# Reshaping a minibinder against a CHY-type domain

The starting design was a helical minibinder of 90 residues, set against a CHY-type domain-containing protein.

Target sequence: MPTIQGFPIDDETRCIHYQQEIDVVAIQFACCGQFYPCYKCHAESVGHEIKTWPKSEFGANAIYCGKCRKTMAISDYLEKGECTHCGTRFNPGCARHYHIYFDV

Starting binder: GPDDREIDRIARQVERLMDRLEEGDDELFDRIMRLLRRAARVNFRRSDRFLDRIMRRVYLRVKAPGGSRSAERWLRRLQDYHRRNFQDYK

A model of the two together, with the target as the first chain:
């Protein structure tokens, strides 16, 4: 079970920036290998620029579900926008930010 | 530019008020909120990053030993403001 860095406010990875009921995703960052609830948490925690995951690495289990505490592949996250283990839906607005984390 | 100088002045003022902000001083926090709203009118992108920094400062008070009931209220106000005025998704 990965340690979630940044500024989480609960055990389901809601953070100081995003606290809707469905804001339960956390992302492993390609640049440092650490899990953060969001890009803002990462930016406030580190001194380096974000590096996106290349398409060749979309099989990586870089998506953490705060509901069931399991990780899932980037490719499944981009396709479904929900947890492959427990079925919880993630915030659908996050699709507008996929380019921040992944090479899409 | 002129907008960069203005937001820098607002940011310095907010940081000074934050340094003086004590438990229960909701009036001073209201003043901080008004300045944060002004910053957003001056430069929206820079104000978003500045708001993130202020939220982090208040969050650290919530997490400090002994906690802070005022910081909990202030963090909720900042979070509500962020959600309504900036992109509301990870």
């Amino acid at each position: 079970m990965p340690t979630i860095q940044g500024f989480p406010i609960d055990d389901e990875t809601r953070c100081i920036h995003y606290q809707q009921e469905i804001d339960v995703v956390a992302i492993q960052f390609a640049c440092c290998g650490q899990f953060y609830p969001c890009y803002k948490c990462h930016a406030e925690s580190v001194g380096h620029e974000i590096k996106t995951w290349p398409k060749s690495e979309f099989g990586a289990n870089a998506i953490y579900c705060g509901k069931c505490r399991k990780t899932m592949a980037i490719s499944d996250y981009l396709e479904k926008g929900e947890c492959t283990h427990c079925g919880t839906r993630f915030n659908p607005g996050c699709a507008r930010h996929y380019h921040i984390y992944f090479d899409v | 530019g002129p907008d960069d100088r203005e937001i820098d002045r607002i940011a310095r003022q907010v940081e000074r008020l934050m340094d003086r902000l004590e438990e229960g001083d909701d009036e001073l926090f209201d003043r901080i909120m008004r300045l944060l709203r002004r910053a957003a009118r001056v430069n929206f992108r820079r104000s978003d990053r500045f708001l993130d920094r202020i939220m982090r400062r208040v969050y650290l008070r919530v997490k400090a030993p002994g906690g802070s009931r005022s910081a909990e209220r202030w963090l909720r106000r900042l979070q509500d403001y962020h959600r309504r005025n900036f992109q509301d998704y990870k």

The binder's third helix lay across the target, with Asp48 and Asp52 forming salt bridges to target Lys40, Arg56 pairing with target Glu44, and Tyr59 resting on target Phe7, Ile9 and Ile16. From the fourth helix, Gln79 and His82 met the target loop running from Ile16 to Gln19. The binder's tail, ending in Tyr89 and Lys90, reached in among target Tyr18, Asp23 and His97.

Every structure and outcome here came from a computed assessment of the interface, not from measurement. Each step was compared with the current lead, initially the starting design. Residues numbered 48 to 90 below are the binder's, and all others are the target's.

## The tail

The binder with Y89V+K90H was expected to bind far less avidly than the current lead. Tyr89 had packed on target Gly93, Cys94, Arg96 and His97, whereas valine kept only a backbone hydrogen bond to His97. Lys90 had hydrogen-bonded to the backbone of target Thr13, Asp23, Val25 and Pro37. Histidine bonded to Asp23 but missed the others, probably for lack of reach.

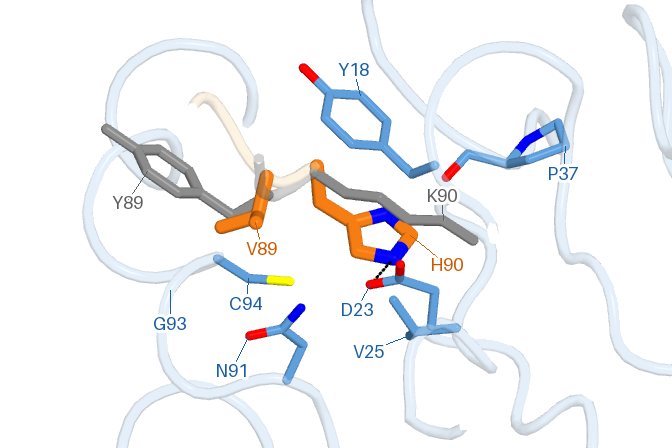
Y89V+K90H near target Tyr18, Asp23 and Cys94, with old side chains in gray, new ones in orange and target residues in blue. Each close-up shows one of several predicted models, with close polar atoms joined by dashes; some don't hold up in repeat predictions, and the text doesn't count them.

Predicted engagement of the target by the R49Q+K90L variant waned sharply. Position 49 had no lasting contact with either side chain. Leu90 packed on target Tyr18, Asp23, Val25, Cys38 and Cys94, but its hydrocarbon side chain could donate no hydrogen bonds. That loss was the likelier cause, though the replacements were not separated.

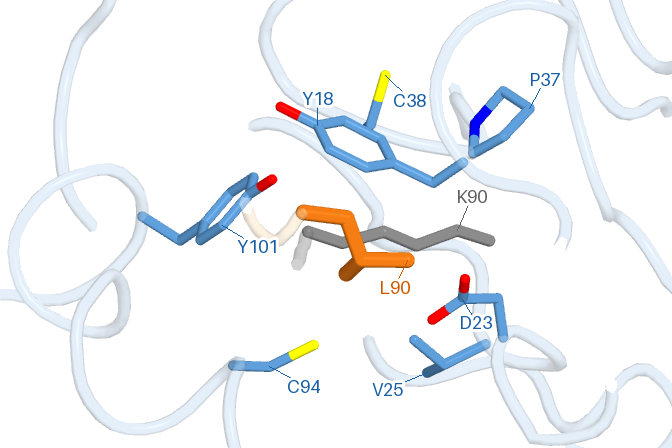
K90L among target Tyr18, Asp23, Val25 and Cys38.

When Y89D+K90R went into the binder, predicted affinity fell steeply. Asp89 only grazed target Tyr18 and Gln20. Arg90 kept a positive charge, yet merely packed on Cys94, without lysine's hydrogen bonds. A new bond from binder Arg83 to target Gln19 evidently did not make up for the dislodged tail.

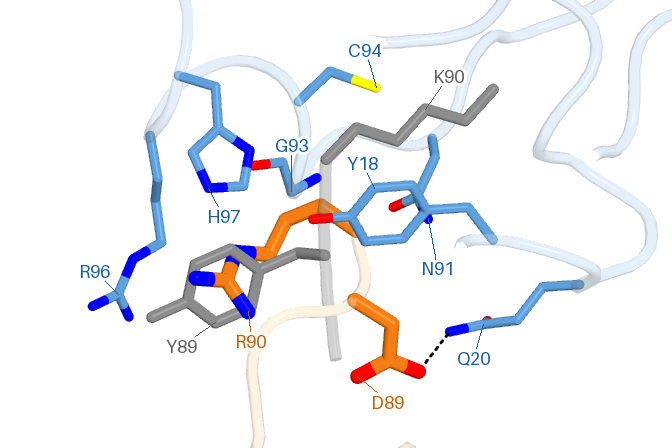
Y89D+K90R near target Tyr18, Gln20 and Cys94, with the old binder laid onto the new pose.

## The third helix and the tail's aromatic ring

The modeled complex suggested that R53Y loosened binding. Arg53 had only brushed target Glu44, and tyrosine found no steady partner. Elsewhere, hydrogen bonds from Gln79 to target Ile16 and from His82 to target Lys40 disappeared, so the effect may have been indirect.

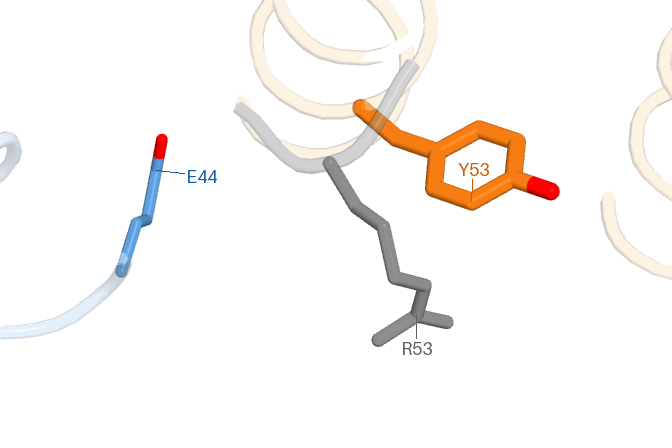
R53Y beside target Glu44.

With R56Q+Y89F, binding was likely to be poorer. Gln56 still packed on target Phe7 but, being neutral, gave up the salt bridge to Glu44. Phe89 kept its backbone bonds and stayed on target Gly93 and Arg96, trading packing on Cys94 and His97 for Asn91. Either replacement could have been responsible.

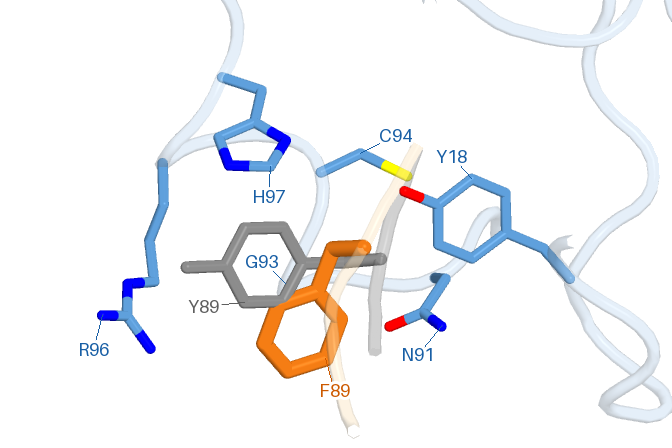
Y89F near target Asn91, Gly93, Arg96 and His97.

The K63A binder was predicted to bind much less avidly. Lys63 had made only glancing contact with target Pro8, and alanine had no steady contact. His82 also lost its bond to the backbone of target His17, but these small changes hardly explained so large a drop.

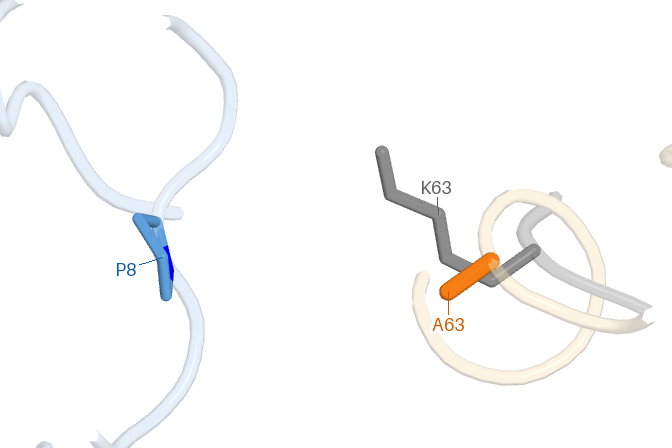
K63A beside target Pro8.

Computed engagement by the Y59I variant weakened greatly, and the binder could no longer be placed with confidence. Tyr59 had covered target Phe7, Ile9 and Ile16 while hydrogen-bonding to the backbone of Pro8. Isoleucine is hydrophobic too, but has neither the broad ring nor the hydroxyl that this patch seemed to need.

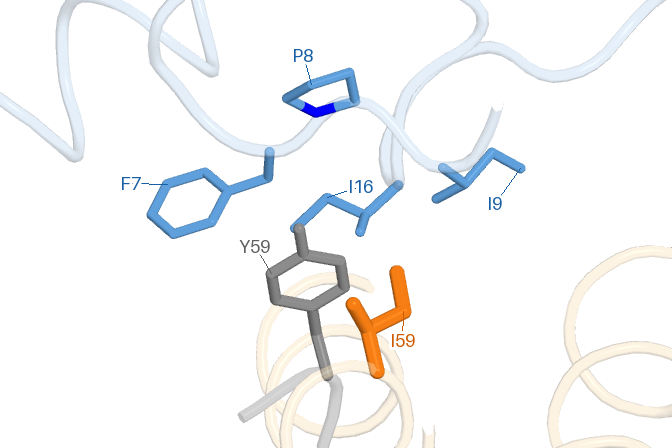
Y59I with target Phe7, Pro8, Ile9 and Ile16.

Putting K63R into the binder raised predicted affinity, and this variant became the current lead. Lysine's light touch on target Pro8 gave way to no steady contact, while Asp88 gained packing on target Gln20 and Tyr59 lost it on Ile9. The contacts offered no clear explanation. Given the alanine result, a long, positive side chain may have helped indirectly.

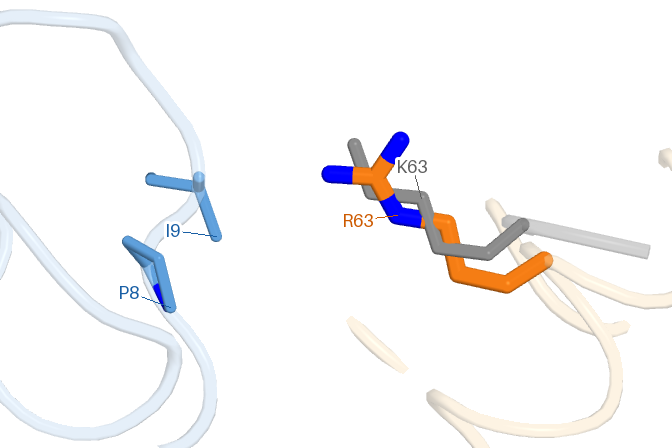
K63R near target Pro8 and Ile9.

## Where the helices meet the target

The model suggested that H82M loosened binding drastically, and it offered no reliable pose. His82 had packed on target His17 and Tyr18 and hydrogen-bonded to Lys40 and the backbone of His17. A histidine ring can both donate and accept hydrogen bonds, a role methionine presumably could not fill.

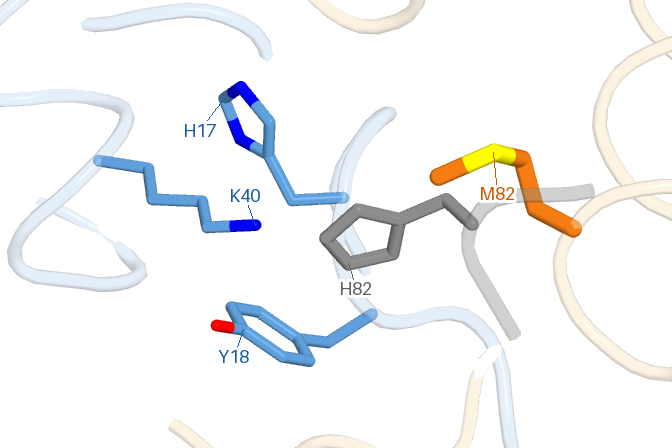
H82M with target His17, Tyr18 and Lys40.

With R56Q+Y59V, binding was expected to be far poorer, again without a trustworthy pose. In the current lead, Arg56 packed on target Phe7 and Glu44 and bonded to the latter's backbone, while Tyr59 covered Phe7 and Ile16. Losing the ring fitted the Y59I result, although Gln56 may have contributed.

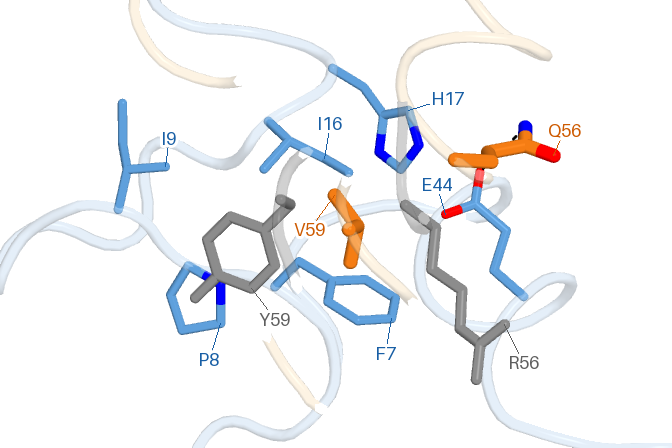
R56Q+Y59V near target Phe7, Ile16 and Glu44.

The binder with D48E+Q79D was predicted to bind far less avidly, and its placement was uncertain. Asp48 had paired with target Lys40, while Gln79 had bonded to the backbone of Ile16 and packed on Gln19. Glutamate lengthened the first side chain, and aspartate put a short, charged group beside hydrophobic Ile16. Either might have upset the fit.

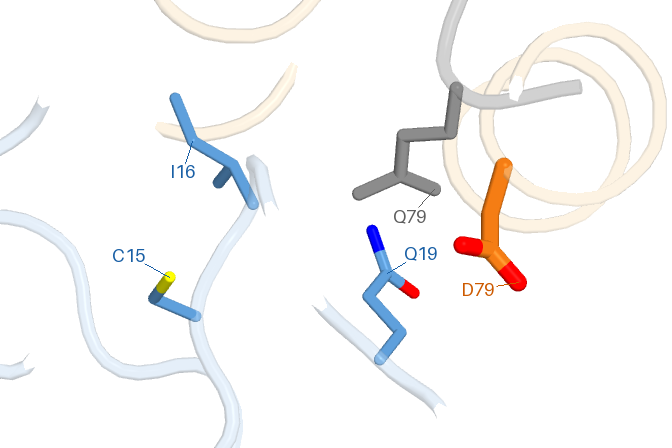
Q79D with target Cys15, Ile16 and Gln19.

Modeled engagement by the R56N+D88Y variant dropped sharply. Asn56 kept target Phe7 but lost Glu44. Tyr88 removed a negative charge near target Asp23, packed on Tyr18 and Gln20 and bonded to Gln19, but lost aspartate's backbone bond to Asn91. Binder Asp52 also ended up near the like charge of Glu44. The new contacts apparently did not offset these costs.

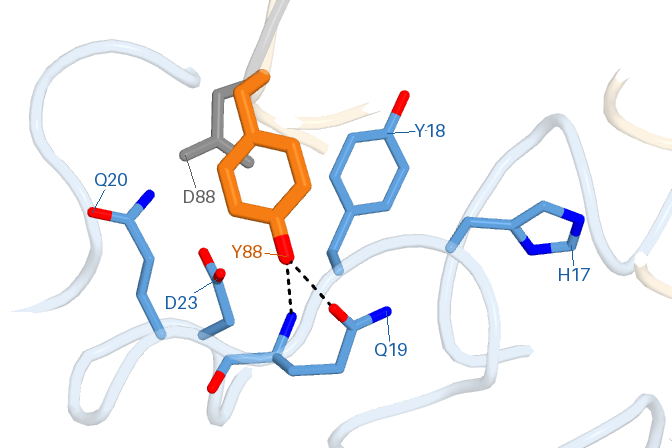
D88Y near target Tyr18, Gln19, Gln20 and Asp23.

When R56I+R63A was introduced, computed affinity fell a long way. Ile56 packed on target Phe7 and Glu44 but lacked arginine's hydrogen bond, and position 63 still had no steady partner. His82, Gln87 and Asp88 lost contacts too. Alanine at 63 had already fared badly alone, so Ile56 could not be singled out.

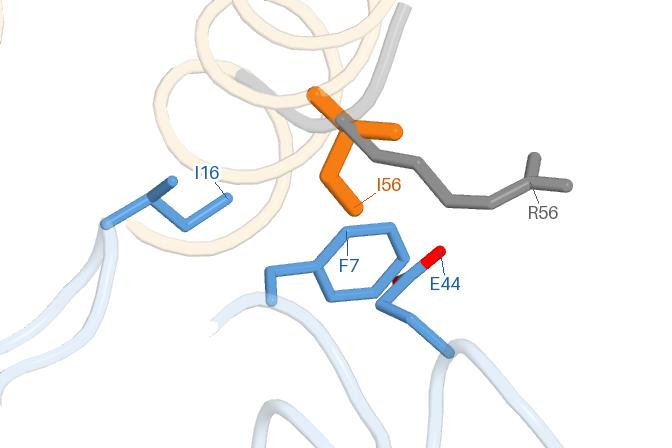
R56I with target Phe7, Ile16 and Glu44.

## Around target Lys40 and Glu44

The prediction suggested that D52N+Y59T loosened binding greatly, leaving the pose unresolved. Asp52 had packed on target His17, Lys40 and Glu44, with a salt bridge to Lys40 that neutral asparagine could not form. Threonine, however, removed the Tyr59 ring from Phe7 and Ile16, which might have been enough by itself.

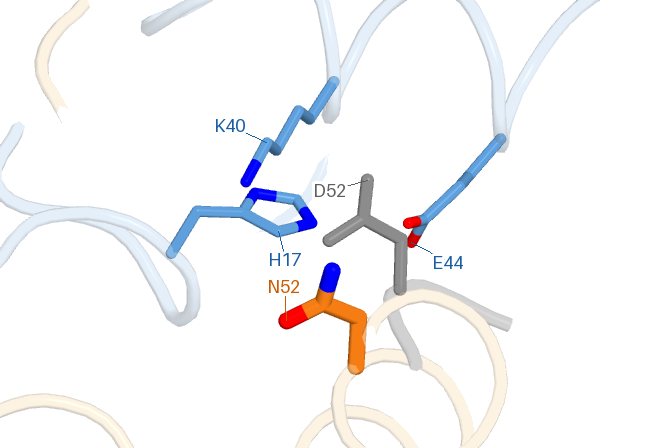
D52N with target His17, Lys40 and Glu44.

With R53P, binding was likely to be much poorer. Arginine's faint contact with target Glu44 vanished, as did the Asp48 salt bridge and Asp52's packing on Lys40 and Glu44. Proline lacks the backbone NH that a helix uses, so it probably distorted this stretch.

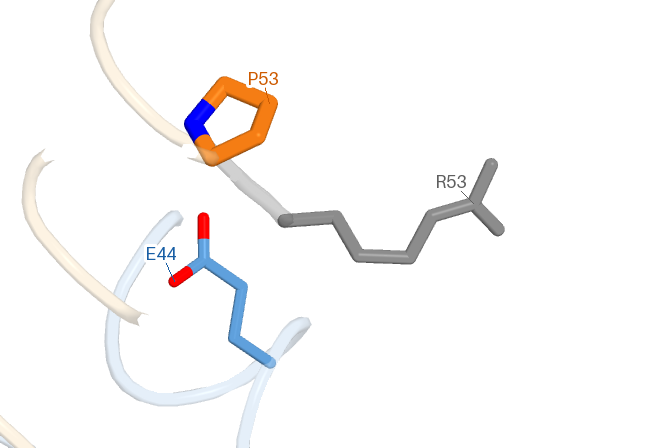
R53P beside target Glu44.

The D48S binder was expected to bind far less avidly. Short, neutral serine scarcely reached target Lys40, where aspartate had formed a salt bridge. Gln79's bond to target Ile16 and His82's packing on Tyr18 also went, suggesting that the charge pair helped seat both helices.

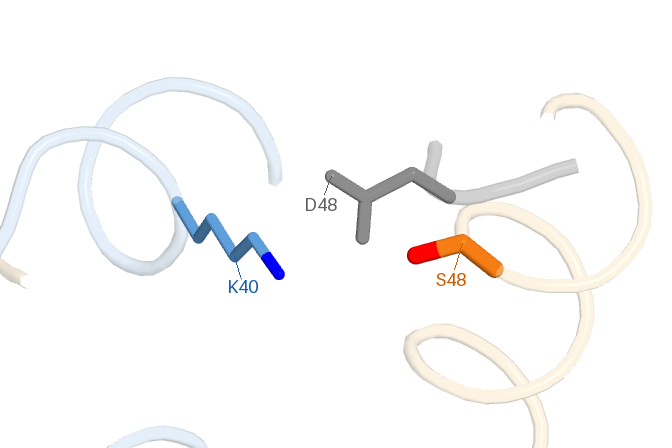
D48S beside target Lys40.

## The tail and the helix faces

Predicted engagement by the Y89H variant waned markedly. Histidine kept the backbone bonds to target Tyr18 and His97 and added a bond to Asn91, but of tyrosine's packing partners only Gly93 remained. Neighboring Gln87 and Asp88 lost hydrogen bonds as well. The smaller, more polar ring seemed to cover too little of this surface.

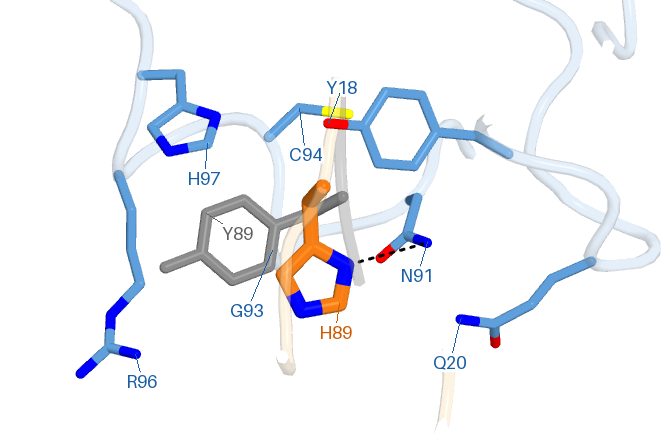
Y89H near target Asn91, Gly93, Cys94 and Arg96.

Putting D52S+Q79M into the binder raised predicted affinity, and the pair joined K63R in the current lead. Ser52 gave up the salt bridge to target Lys40, hydrogen-bonded to His17 and packed on Glu44 without bringing a negative charge to it. Met79 exchanged glutamine's backbone bond for packing on target Ile9 and Ile16, keeping Gln19, and binder Leu75 also settled on Ile16. Less repulsion and better hydrophobic cover were both plausible reasons, but neither replacement was tried alone.

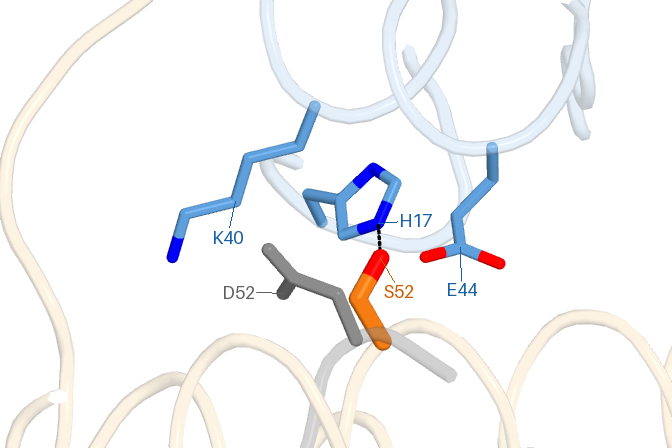
D52S with target His17, Lys40 and Glu44.

The modeled complex suggested that F86L loosened binding. Phe86 had no persistent target contact, and leucine only skimmed target Lys40. Lys90 lost its backbone bond to target His97, hinting that the ring had helped position the tail.

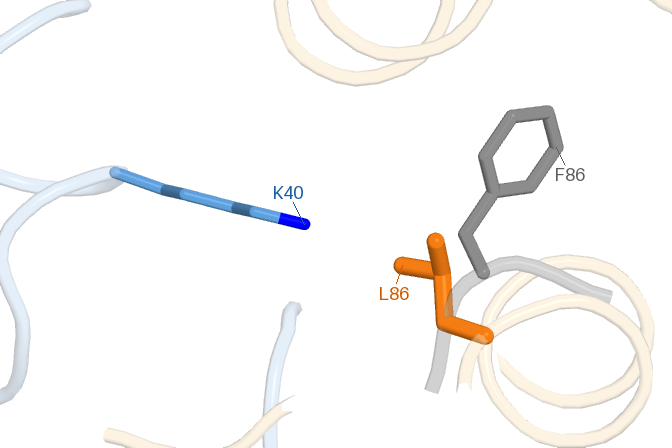
F86L beside target Lys40.

## What this target wants from a binder

The best design carried D52S+K63R+Q79M. It was predicted to bind far better than the start, with a confidently modeled interface.

Final binder: GPDDREIDRIARQVERLMDRLEEGDDELFDRIMRLLRRAARVNFRRSDRFLSRIMRRVYLRVRAPGGSRSAERWLRRLMDYHRRNFQDYK

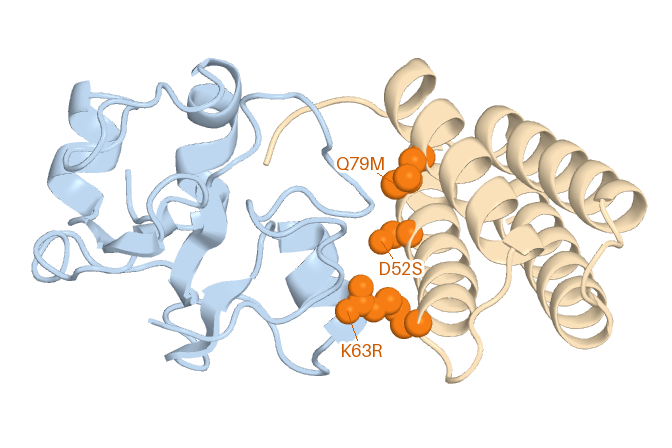
The whole final complex, with the target in pale blue, the binder in pale orange and side chains that differ from the start as orange spheres.

The predictions favored Tyr59 on the hydrophobic patch of target Phe7 and Ile16, His82 as a polar ring against target His17, Tyr18 and Lys40, and negative Asp48 opposite Lys40. In the tail, they favored Tyr89 lying along target Gly93, Cys94 and Arg96, and Lys90 reaching a cluster of target backbone groups. Arg56 against target Phe7 and Glu44 also looked worth keeping, although replacements at 56 and 90 were only tried alongside others.

They also favored small, neutral Ser52 near target Glu44 together with hydrophobic Met79 over target Ile9 and Ile16. Arginine was preferred at 63, for reasons the contacts left open.

The predictions argued against small or branched side chains at 59, smaller ones at 89, methionine at 82, loss of the charge at 48 and proline in the third helix. Positions with little direct contact needed care too: Arg53, Arg63 and Phe86 were all favored over the alternatives tried.